# A nanobody against a bacterial DUF4440 domain-containing protein

The target is a bacterial DUF4440 domain-containing protein: MIEEERIREAERARLRALVSADIVTAQRHHAPDFQLITPIGVVLSREQYLGAIAARQLRYLSWEPEEIAVRAYGSAAVIRYRSQLEVIFGGHHVPLSGYWHTDSYEYQDDRWVAVWSQATAVNREFG

The starting nanobody, numbered sequentially along its chain: EVQLLESGGGLVQPGGSLRLSCAASGRTFDMYGMGWFRQAPGKGREFVATILGTNGPAYYGDSVKGRFTISRDNSKNTAYLQMNSLRAEDTAVYYCAAIGIFGNDPSDPGGYGYWGQGTQVTVSS

In silico complex, binder last:
């Protein structure tokens, strides 16, 4: 219960750092071997991901999570939630859209950090 | 900002082959999916193929599956479309396009943020 809420707050803080482009804080929320799997299926390392945000190539305009489900197992956890998020990548605006997120977390150096993050678009535009 | 330039188009006989290239300028080529679309006169843009990373996955339109192969070389910032067993129906302007990491349907041209000027492929009997 208390540990689950700490994990939820870690995710919310991670998202706030990403939206505000606070790279120093964002780096503290991601493991050195972090990977993001994007909705189109591209895999980014932590360096690629945070580097793109630092260069303003990837810009989160908003990222609003709904309730964050947590399954914790000692020093590891998996979270899952839906969000609304809006992003600009390379000057291309992806309008505010819904996504499912599944993230793995690990407890490292007295804090919870994201290790894997994967997003799936929830949309109505499949042909 | 990414600029895309296609090359390799031309006139070919039915059953022949062509290889199209798409040279990209700008940073972070490896953060884009690279795709090809084509447009025949009086028609909309048709999805041909997309490759998301250096070793795939790759996606193909039904009309070209088995005949066309998409690939990319990130060290050269270039995507390629190998077109084999060409048919008259393949005659079109072929466009290279780039889709950012938050796209969700590689077959939807609306998700692609950057487009080349196109290269003509003509398959003449």
């Amino acid at each position: 219960m208390i540990e689950e809420e700490r994990i939820r707050e870690a995710e919310r803080a991670r998202l706030r750092a990403l939206v505000s482009a606070d790279i120093v804080t964002a780096q503290r929320h991601h493991a050195p071997d972090f990977q993001l799997i994007t909705p189109i299926g591209v895999v980014l390392s932590r360096e690629q991901y945070l580097g793109a945000i630092a260069a303003r190539q990837l810009r989160y305009l908003s990222w609003e999570p709904e309730e964050i489900a947590v399954r914790a197992y000692g020093s590891a956890a998996v979270i899952r939630y839906r969000s609304q998020l809006e992003v600009i990548f390379g000057g291309h605006h992806v309008p505010l859209s819904g996504y499912w997120h599944t993230d793995s977390y690990e407890y490292q150096d007295d804090r919870w950090v994201a290790v894997w993050s994967q997003a799936t678009a929830v949309n109505r535009e499949f042909g | 900002e990414v600029q895309l330039l296609e090359s390799g188009g031309g006139l070919v006989q039915p059953g022949g082959s062509l290889r199209l290239s798409c040279a990209a300028s700008g940073r972070t080529f490896d953060m884009y999916g690279m795709g090809w679309f084509r447009q025949a006169p009086g028609k909309g843009r048709e999805f041909v193929a997309t490759i998301l990373g250096t070793n795939g996955p790759a996606y193909y339109g039904d009309s070209v599956k088995g005949r066309f192969t998409i690939s990319r070389d990130n060290s050269k910032n270039t995507a390629y479309l190998q077109m084999n067993s060409l048919r008259a129906e393949d005659t079109a302007v072929y466009y290279c396009a780039a889709i950012g990491i938050f796209g969700n349907d590689p077959s939807d041209p609306g998700g692609y943020g950057y487009w080349g000027q196109g290269t003509q492929v003509t398959v003449s009997s």

All structures and binding outcomes described here are computed predictions, not measurements.

## CDR1 and the tip of CDR3

The first variant, Met31Leu + Pro106Val, is predicted to be damaging. In the starting nanobody, Met31 of CDR1 lies against target Leu44, Ala52 and Phe89, while Pro106 of CDR3 rests on target Ile40. Both replacements remain nonpolar, which suggests that shape or backbone restraint matters at one of these sites. The variant cannot be placed reliably on the target, and the starting design remains the incumbent.

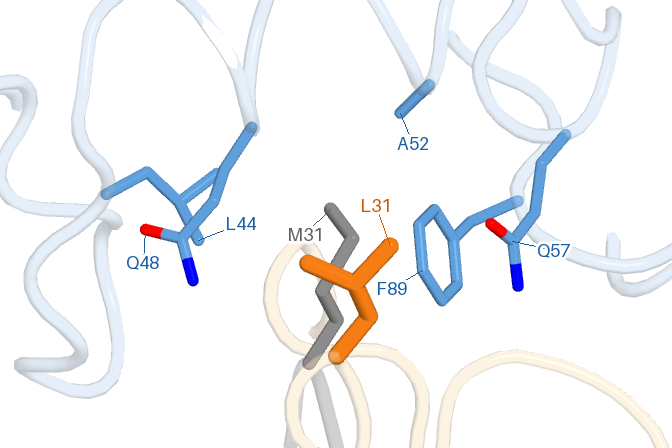
Met31Leu beside target Leu44, Ala52 and Phe89, with the old side chain gray, the new one orange and target residues blue. Dashes in these pictures mark polar contacts in a single prediction; the description keeps to bonds found in a majority of the models.

With Phe102Ile + Gly103Leu, predicted affinity falls. The ring of binder Phe102 occupies a hydrophobic patch formed by target Pro39, Leu58, Tyr60, Leu85, Val87 and Tyr99, and binder Gly103 forms a main-chain hydrogen bond with target Ile40. Removing the ring while enlarging its neighbour may disturb this part of CDR3, although the new binding geometry is uncertain.

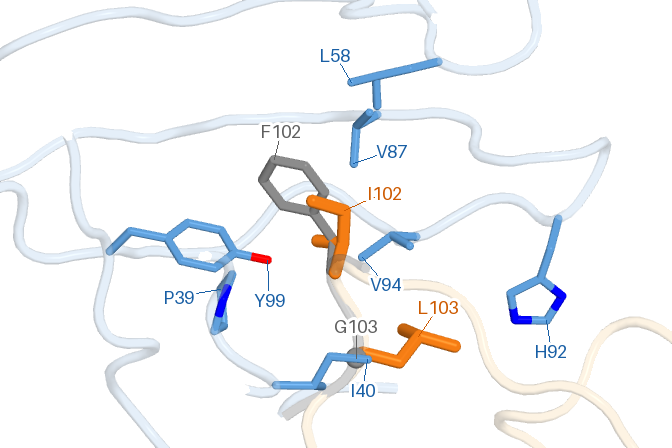
Phe102Ile + Gly103Leu among target Pro39, Ile40, Leu58, Val87 and Tyr99.

Thr28Phe + Gly103Met is predicted to be tolerated, with no clear gain, so the incumbent stays. In CDR1, Thr28 only grazes target Gln57, whereas phenylalanine covers both it and target Ala55. Binder Met103 preserves the main-chain bond to target Ile40 and reaches target Val94. Glycine thus appears dispensable here, and added contact need not improve a design.

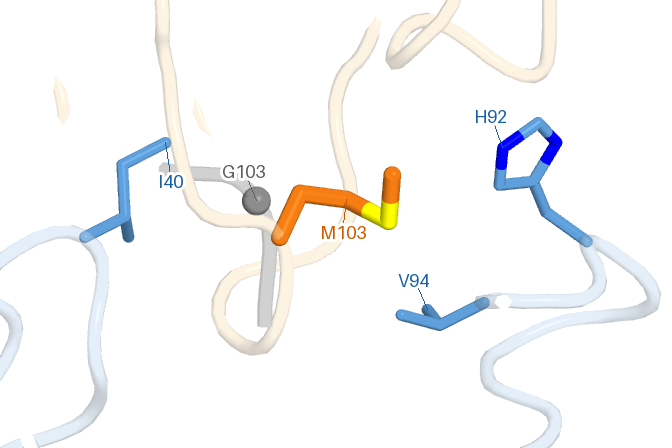
Gly103Met with target Ile40, His92 and Val94.

Tyr32Asn + Ile99Thr + Gly103Leu is expected to reduce affinity. In the incumbent, Tyr32 leans on target Phe89 and Ile99 on target Ile40, the residue to which binder Gly103 also bonds. Smaller, polar side chains would plausibly cover these hydrophobic residues less well, but no dependable complex emerges and the replacements cannot be judged separately.

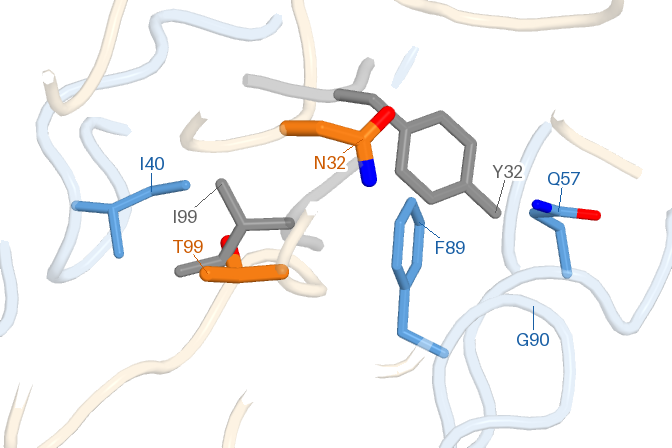
Tyr32Asn + Ile99Thr near target Ile40, Gln57, Phe89 and Gly90.

Predicted affinity falls steeply for Tyr32Leu + Ile101Asn. Binder Ile101 nestles among target Thr38, Val42 and Phe89, with a backbone hydrogen bond to the threonine. Asparagine brings an amide, costly to strip of water, into this largely nonpolar site, while leucine removes the binder's Tyr32 ring from target Phe89. Either could be responsible, as the variant has no trustworthy modelled position.

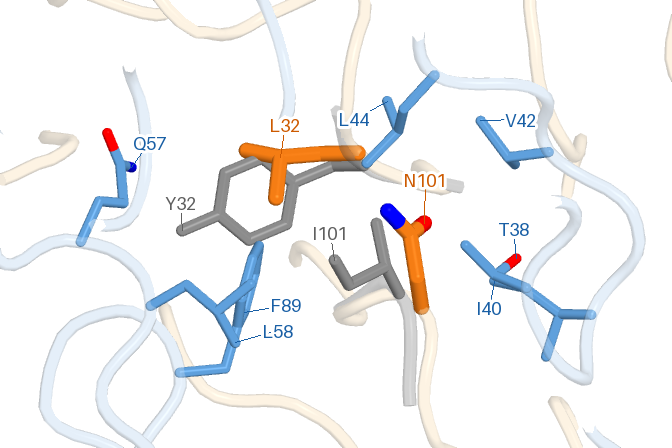
Tyr32Leu + Ile101Asn with target Thr38, Val42, Gln57 and Phe89.

The pair Gly100Trp + Pro106Tyr is predicted to be damaging. Gly100 of CDR3 lies just within reach of target Ile40 and Phe89, and binder Pro106 sits directly on that isoleucine. Large aromatic groups may crowd the site, and replacing glycine and proline also alters the loop's conformational preferences. The bound arrangement is too uncertain to distinguish these explanations.

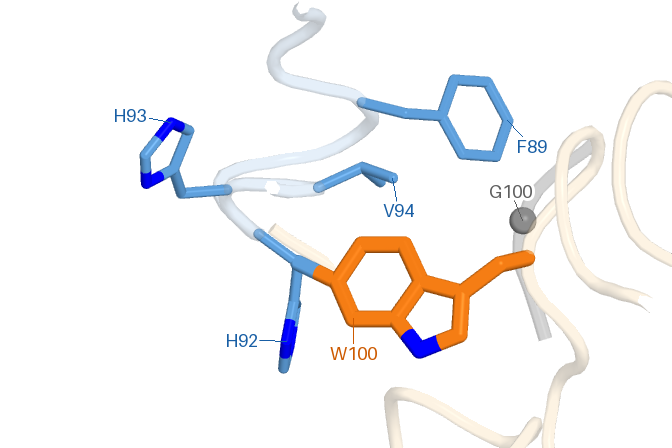
Gly100Trp beside target Phe89, His92, His93 and Val94.

For Phe102Ala + Gly103Ile, predicted affinity falls. Alanine is too short to span the patch between target Pro39 and Tyr99 as binder Phe102 does, and a β-branched isoleucine could restrict the backbone that bonds to target Ile40. Both points are inferences from the incumbent, still the starting design, because the variant's own contacts are unresolved.

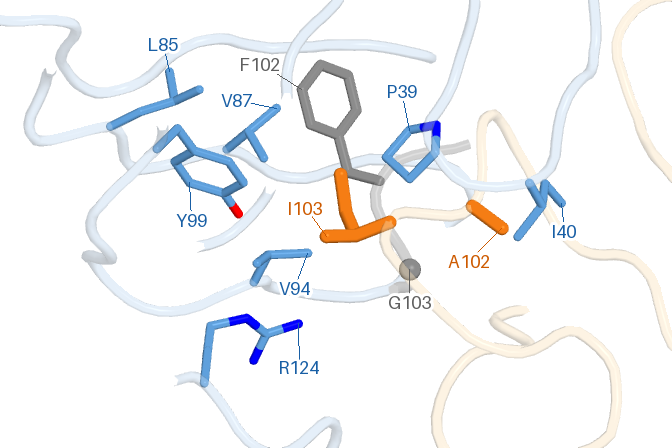
Phe102Ala + Gly103Ile among target Pro39, Ile40, Val87, Val94 and Tyr99.

## The flanks of CDR3

With Asn104Arg + Tyr114Arg, predicted affinity rises sharply, and this variant becomes the incumbent. Binder Asn104 rests only on target Ala121. The longer arginine, rich in hydrogen-bond donors, also lies along target Ser97 and bonds to target Tyr99 and Asn123 and to the backbone of target Gly98 and Val122. Binder Arg114 retains the tyrosine's hydrogen bond to the backbone of target Gly90, though not its packing. Meanwhile, binder Gly103 and Pro106 lose their contacts with target Ile40. The new polar network is an attractive explanation, but neither arginine is tested alone.

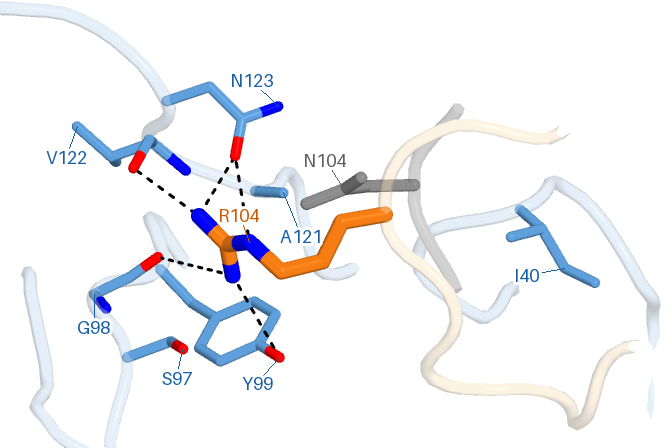
Asn104Arg with target Ser97, Gly98, Tyr99, Ala121, Val122 and Asn123.

Thr28Phe + Arg104Thr + Gly113Gln is expected to enhance affinity, and it takes over as incumbent with Arg114 retained. Binder Phe28 trades the threonine's hydrogen bond to target Gln57 for broader packing across target Ala52, Ala55 and Gln57, where the short alanines leave room for a ring. Binder Gly113 scarcely meets target His92, but glutamine lies against it and bonds to the backbone of target Phe89.

Binder Thr104 gives up the arginine's network and merely brushes target Ile40 and Ala121, so that network appears unnecessary in this setting. Elsewhere in the binder, Leu52 reaches target Gly41, Phe102 reaches target Val94, and Ile101 gains a main-chain bond with target Ile40.

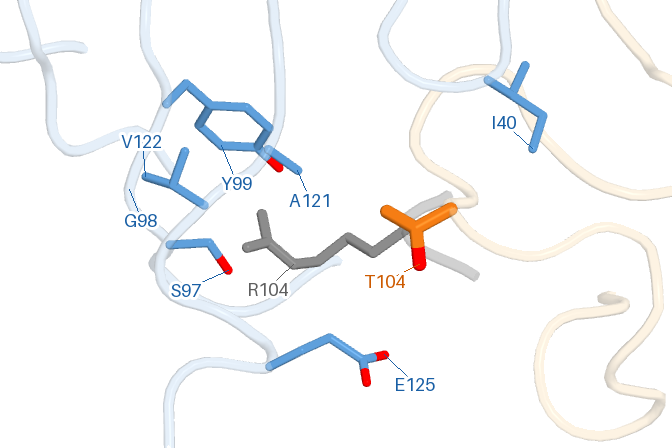
Arg104Thr near target Ile40, Ser97, Tyr99 and Ala121.

## Around target Ile40 and Phe89

Phe102Leu + Gly103Ser leaves predicted affinity essentially unchanged and is not carried forward. Binder Leu102 loses target Leu58 but still meets target Pro39, Val87, Val94 and Tyr99. Binder Ser103 keeps the main-chain bond to target Ile40, which is present again in the incumbent. Binder Ile101 picks up target Leu58 while releasing target Val42 and its own bond to target Ile40, and binder Arg114 regains a bond to target Gly90. Neighbours may therefore compensate for the missing ring.

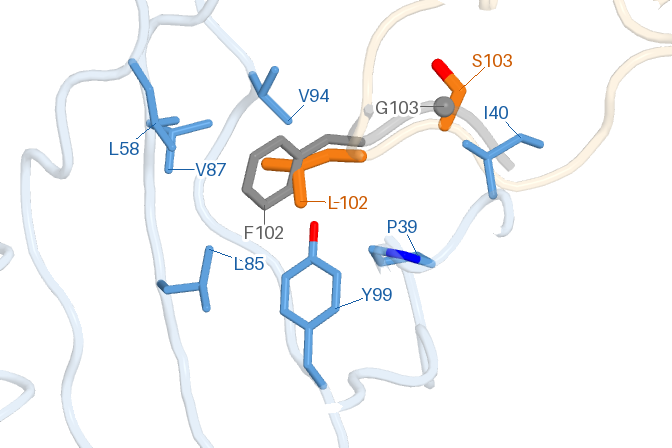
Phe102Leu + Gly103Ser among target Pro39, Ile40, Leu58, Val94 and Tyr99.

Met31Leu + Ile101Met + Thr104Tyr is predicted to be damaging. Binder Leu31 holds target Leu44 and Phe89 but falls short of target Ala52. Binder Met101 exchanges target Val42 for Leu44 and Leu58 and loses the main-chain bond with target Ile40. Binder Phe28 also leaves target Ala52, and binder Phe102 leaves target Pro39. New packing by binder Tyr104 on target Ala121 and Phe126 apparently does not offset these changes.

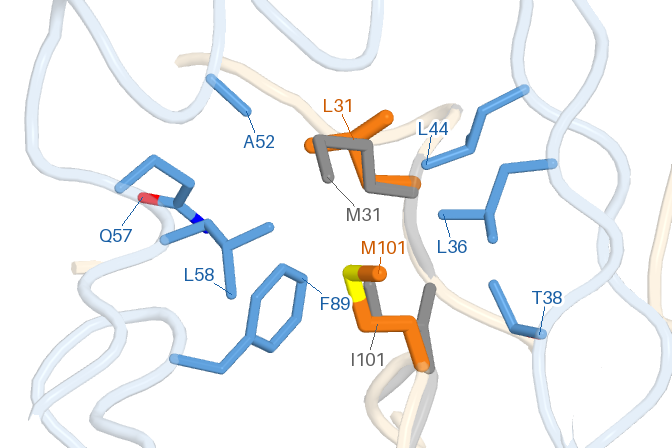
Met31Leu + Ile101Met with target Thr38, Leu44, Ala52, Leu58 and Phe89.

Arg27Asn + Tyr32Thr, both in CDR1, is expected to reduce affinity greatly. The incumbent's Tyr32 sets its ring against target Phe89 and hydrogen-bonds to target Gln57. The much shorter threonine loses the bond and most of the packing. Binder Asn27 gives up only a glancing contact with target Ala55, so loss of the tyrosine is the likelier cause, although removing the arginine's charge may contribute.

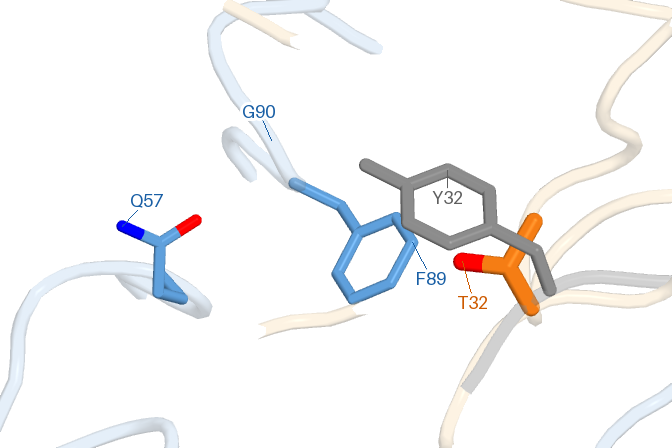
Tyr32Thr beside target Gln57, Phe89 and Gly90.

Predicted affinity holds about level with Leu52Ile + Phe102Asn, and the incumbent is kept. In CDR2, Ile52 adds target Val42 to the existing contacts with target Ile40 and Gly41. Binder Asn102 abandons much of the hydrophobic patch but stays on target Val94 and bonds to target Tyr99. Binder Ile101 shifts from target Val42 to Leu58, losing its backbone bonds, while binder Arg114 bonds to target Gly90. A polar residue may be acceptable at binder position 102 when it finds a partner.

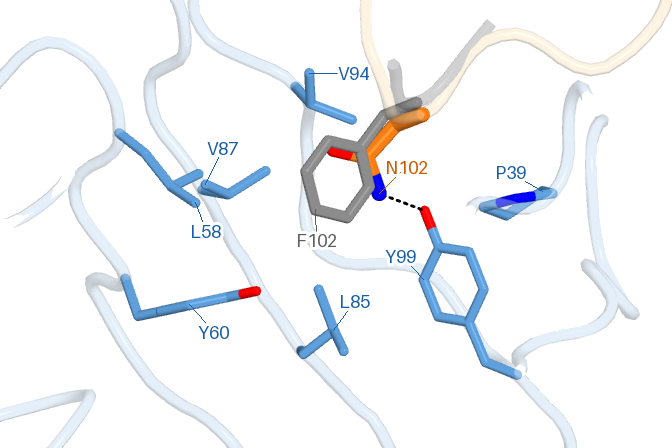
Phe102Asn among target Pro39, Leu58, Val87, Val94 and Tyr99.

Ile101Pro + Gly103Met is predicted to be advantageous, and both replacements pass into the incumbent. Binder Pro101 reproduces the isoleucine's packing against target Thr38, Val42 and Phe89 and its backbone bonds to target Thr38 and Ile40. Binder Met103 likewise keeps the glycine's bond to target Ile40. The differences lie elsewhere in the binder: Leu52 gains target Val42, Pro106 returns to target Ile40, and Phe102 moves from target Val94 and Tyr99 to Phe89. Contacts at the replaced sites do not explain the gain, though proline may stiffen the loop in a suitable shape.

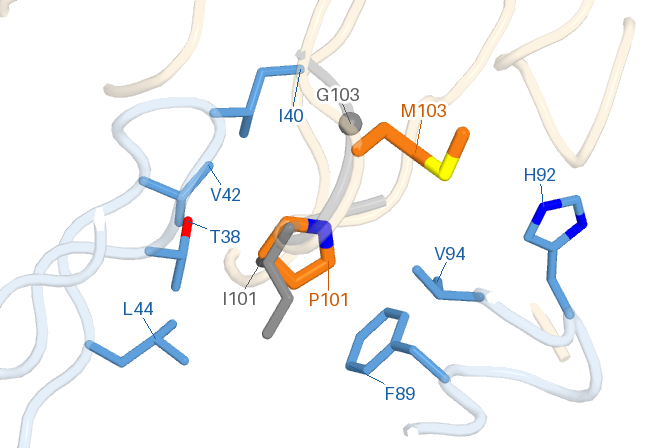
Ile101Pro + Gly103Met with target Thr38, Ile40, Val42, Phe89 and Val94.

## The target's Gln48 helix and adjoining surface

With Asp30Gln + Gly100Leu, predicted affinity falls sharply. Asp30 of CDR1 hydrogen-bonds to target Gln48, whereas the longer, neutral glutamine only skims target Val42 and Gln48. Binder Leu100 adds packing against target Phe89 and His92, but binder Gln113 switches its hydrogen bond from the target's Phe89 backbone to His92, and binder Phe102 loses target Pro39. The broken aspartate bond, crowding within CDR3, or both may account for the result.

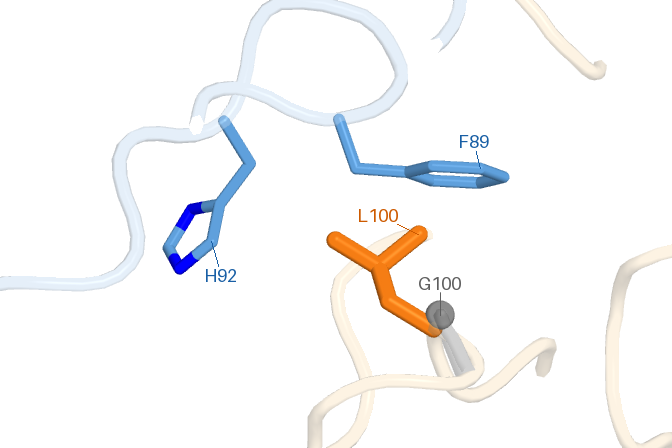
Gly100Leu beside target Phe89 and His92.

Phe28Tyr + Asp30Val is predicted to be severely damaging. Binder Tyr28 stays on target Ala52 and Gln57 but loses target Ala55, and the nonpolar side chain of binder Val30 cannot bond to target Gln48. Further away, binder Leu52 parts from target Gly41 and Val42, and binder Ile99 from target Ile40. Loss of the aspartate's bond is shared with the preceding variant, which implicates it without isolating it.

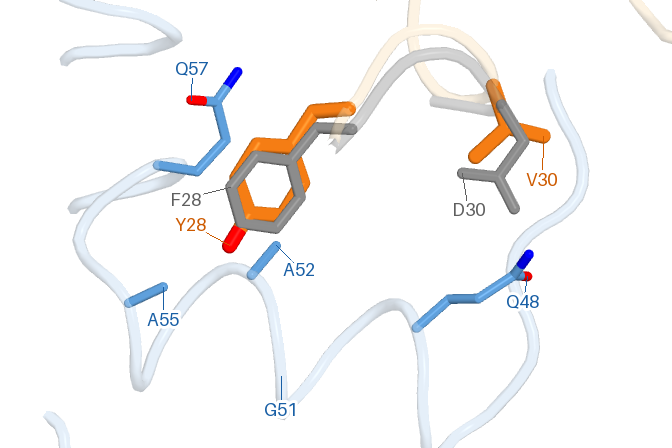
Phe28Tyr + Asp30Val with target Gln48, Ala52, Ala55 and Gln57.

Gly33Ile + Thr104Ile + Pro106Ala is expected to reduce affinity. Ile33 of CDR1 presses against target Ile40 and Val42, where glycine makes little contact. Binder Ile104 remains peripheral, and binder Ala106 hardly reaches target Ile40. Binder Leu52 and Ile99 also lose that residue, and binder Pro101 no longer packs against target Thr38. Although binder Met31 gains target Gln48 and binder Phe102 gains target Leu36 and Thr38, the new packing seems a poor substitute for the old.

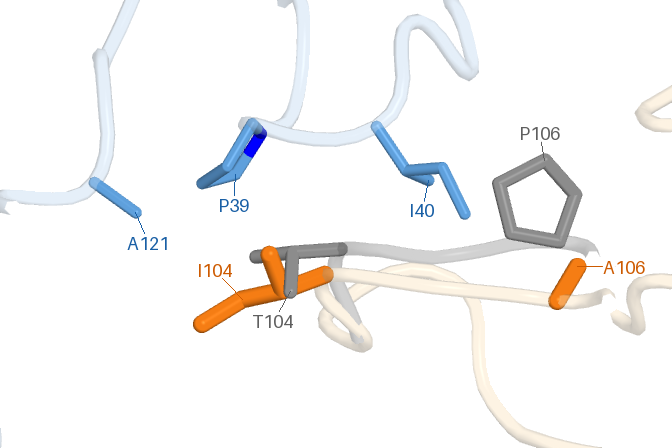
Thr104Ile + Pro106Ala near target Pro39, Ile40 and Ala121.

## The interface as a whole

The best design overall carries Thr28Phe + Ile101Pro + Gly103Met + Asn104Thr + Gly113Gln + Tyr114Arg. Its predicted affinity is far above that of the starting nanobody, and its interface is modelled with confidence.

Its sequence is: EVQLLESGGGLVQPGGSLRLSCAASGRFFDMYGMGWFRQAPGKGREFVATILGTNGPAYYGDSVKGRFTISRDNSKNTAYLQMNSLRAEDTAVYYCAAIGPFMTDPSDPGGYQRWGQGTQVTVSS

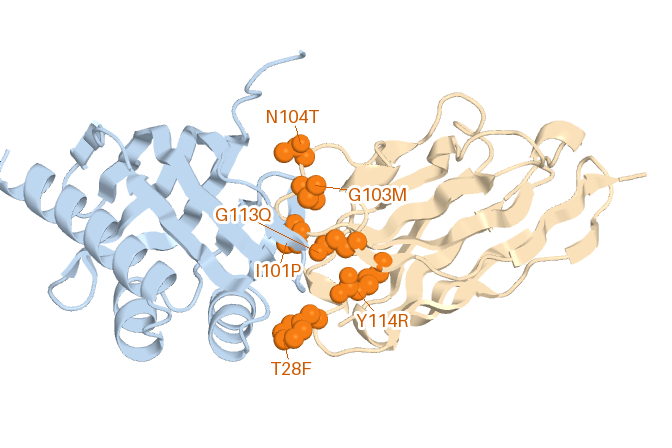
The final complex, with the target pale blue, the binder pale orange and side chains that differ from the start as orange spheres.

The predictions favor a binder that surrounds target Ile40, Val42 and Phe89 with closely fitted nonpolar groups, supplied here by binder Met31, Tyr32, Leu52, Ile99, Pro101 and Pro106. Binder Phe102 covers the adjoining hydrophobic patch, though leucine and asparagine are tolerated in variants where neighbouring contacts adjust. At binder positions 101 and 103, the preference seems to be for residues that let the main chain bond to the target's Thr38 to Ile40 segment, as proline and methionine do together.

Around this centre, the favored binder has a phenyl ring at position 28 over target Ala52 and Ala55, an aspartate at 30 for target Gln48, and a tyrosine at 32 that also reaches target Gln57. Long polar side chains at binder positions 113 and 114 bond to the backbone of target Phe89 and Gly90, while position 104 accepts arginine or threonine.

Since every variant combines replacements, the cautions are inferences. On the binder, the predictions argue against replacing Asp30, Tyr32 or Pro106, putting leucine at 31, enlarging Gly33 or Gly100, placing asparagine or methionine at 101, and using leucine or isoleucine at 103. They favor keeping the central packing and its bordering hydrogen bonds over adding bulk that displaces them.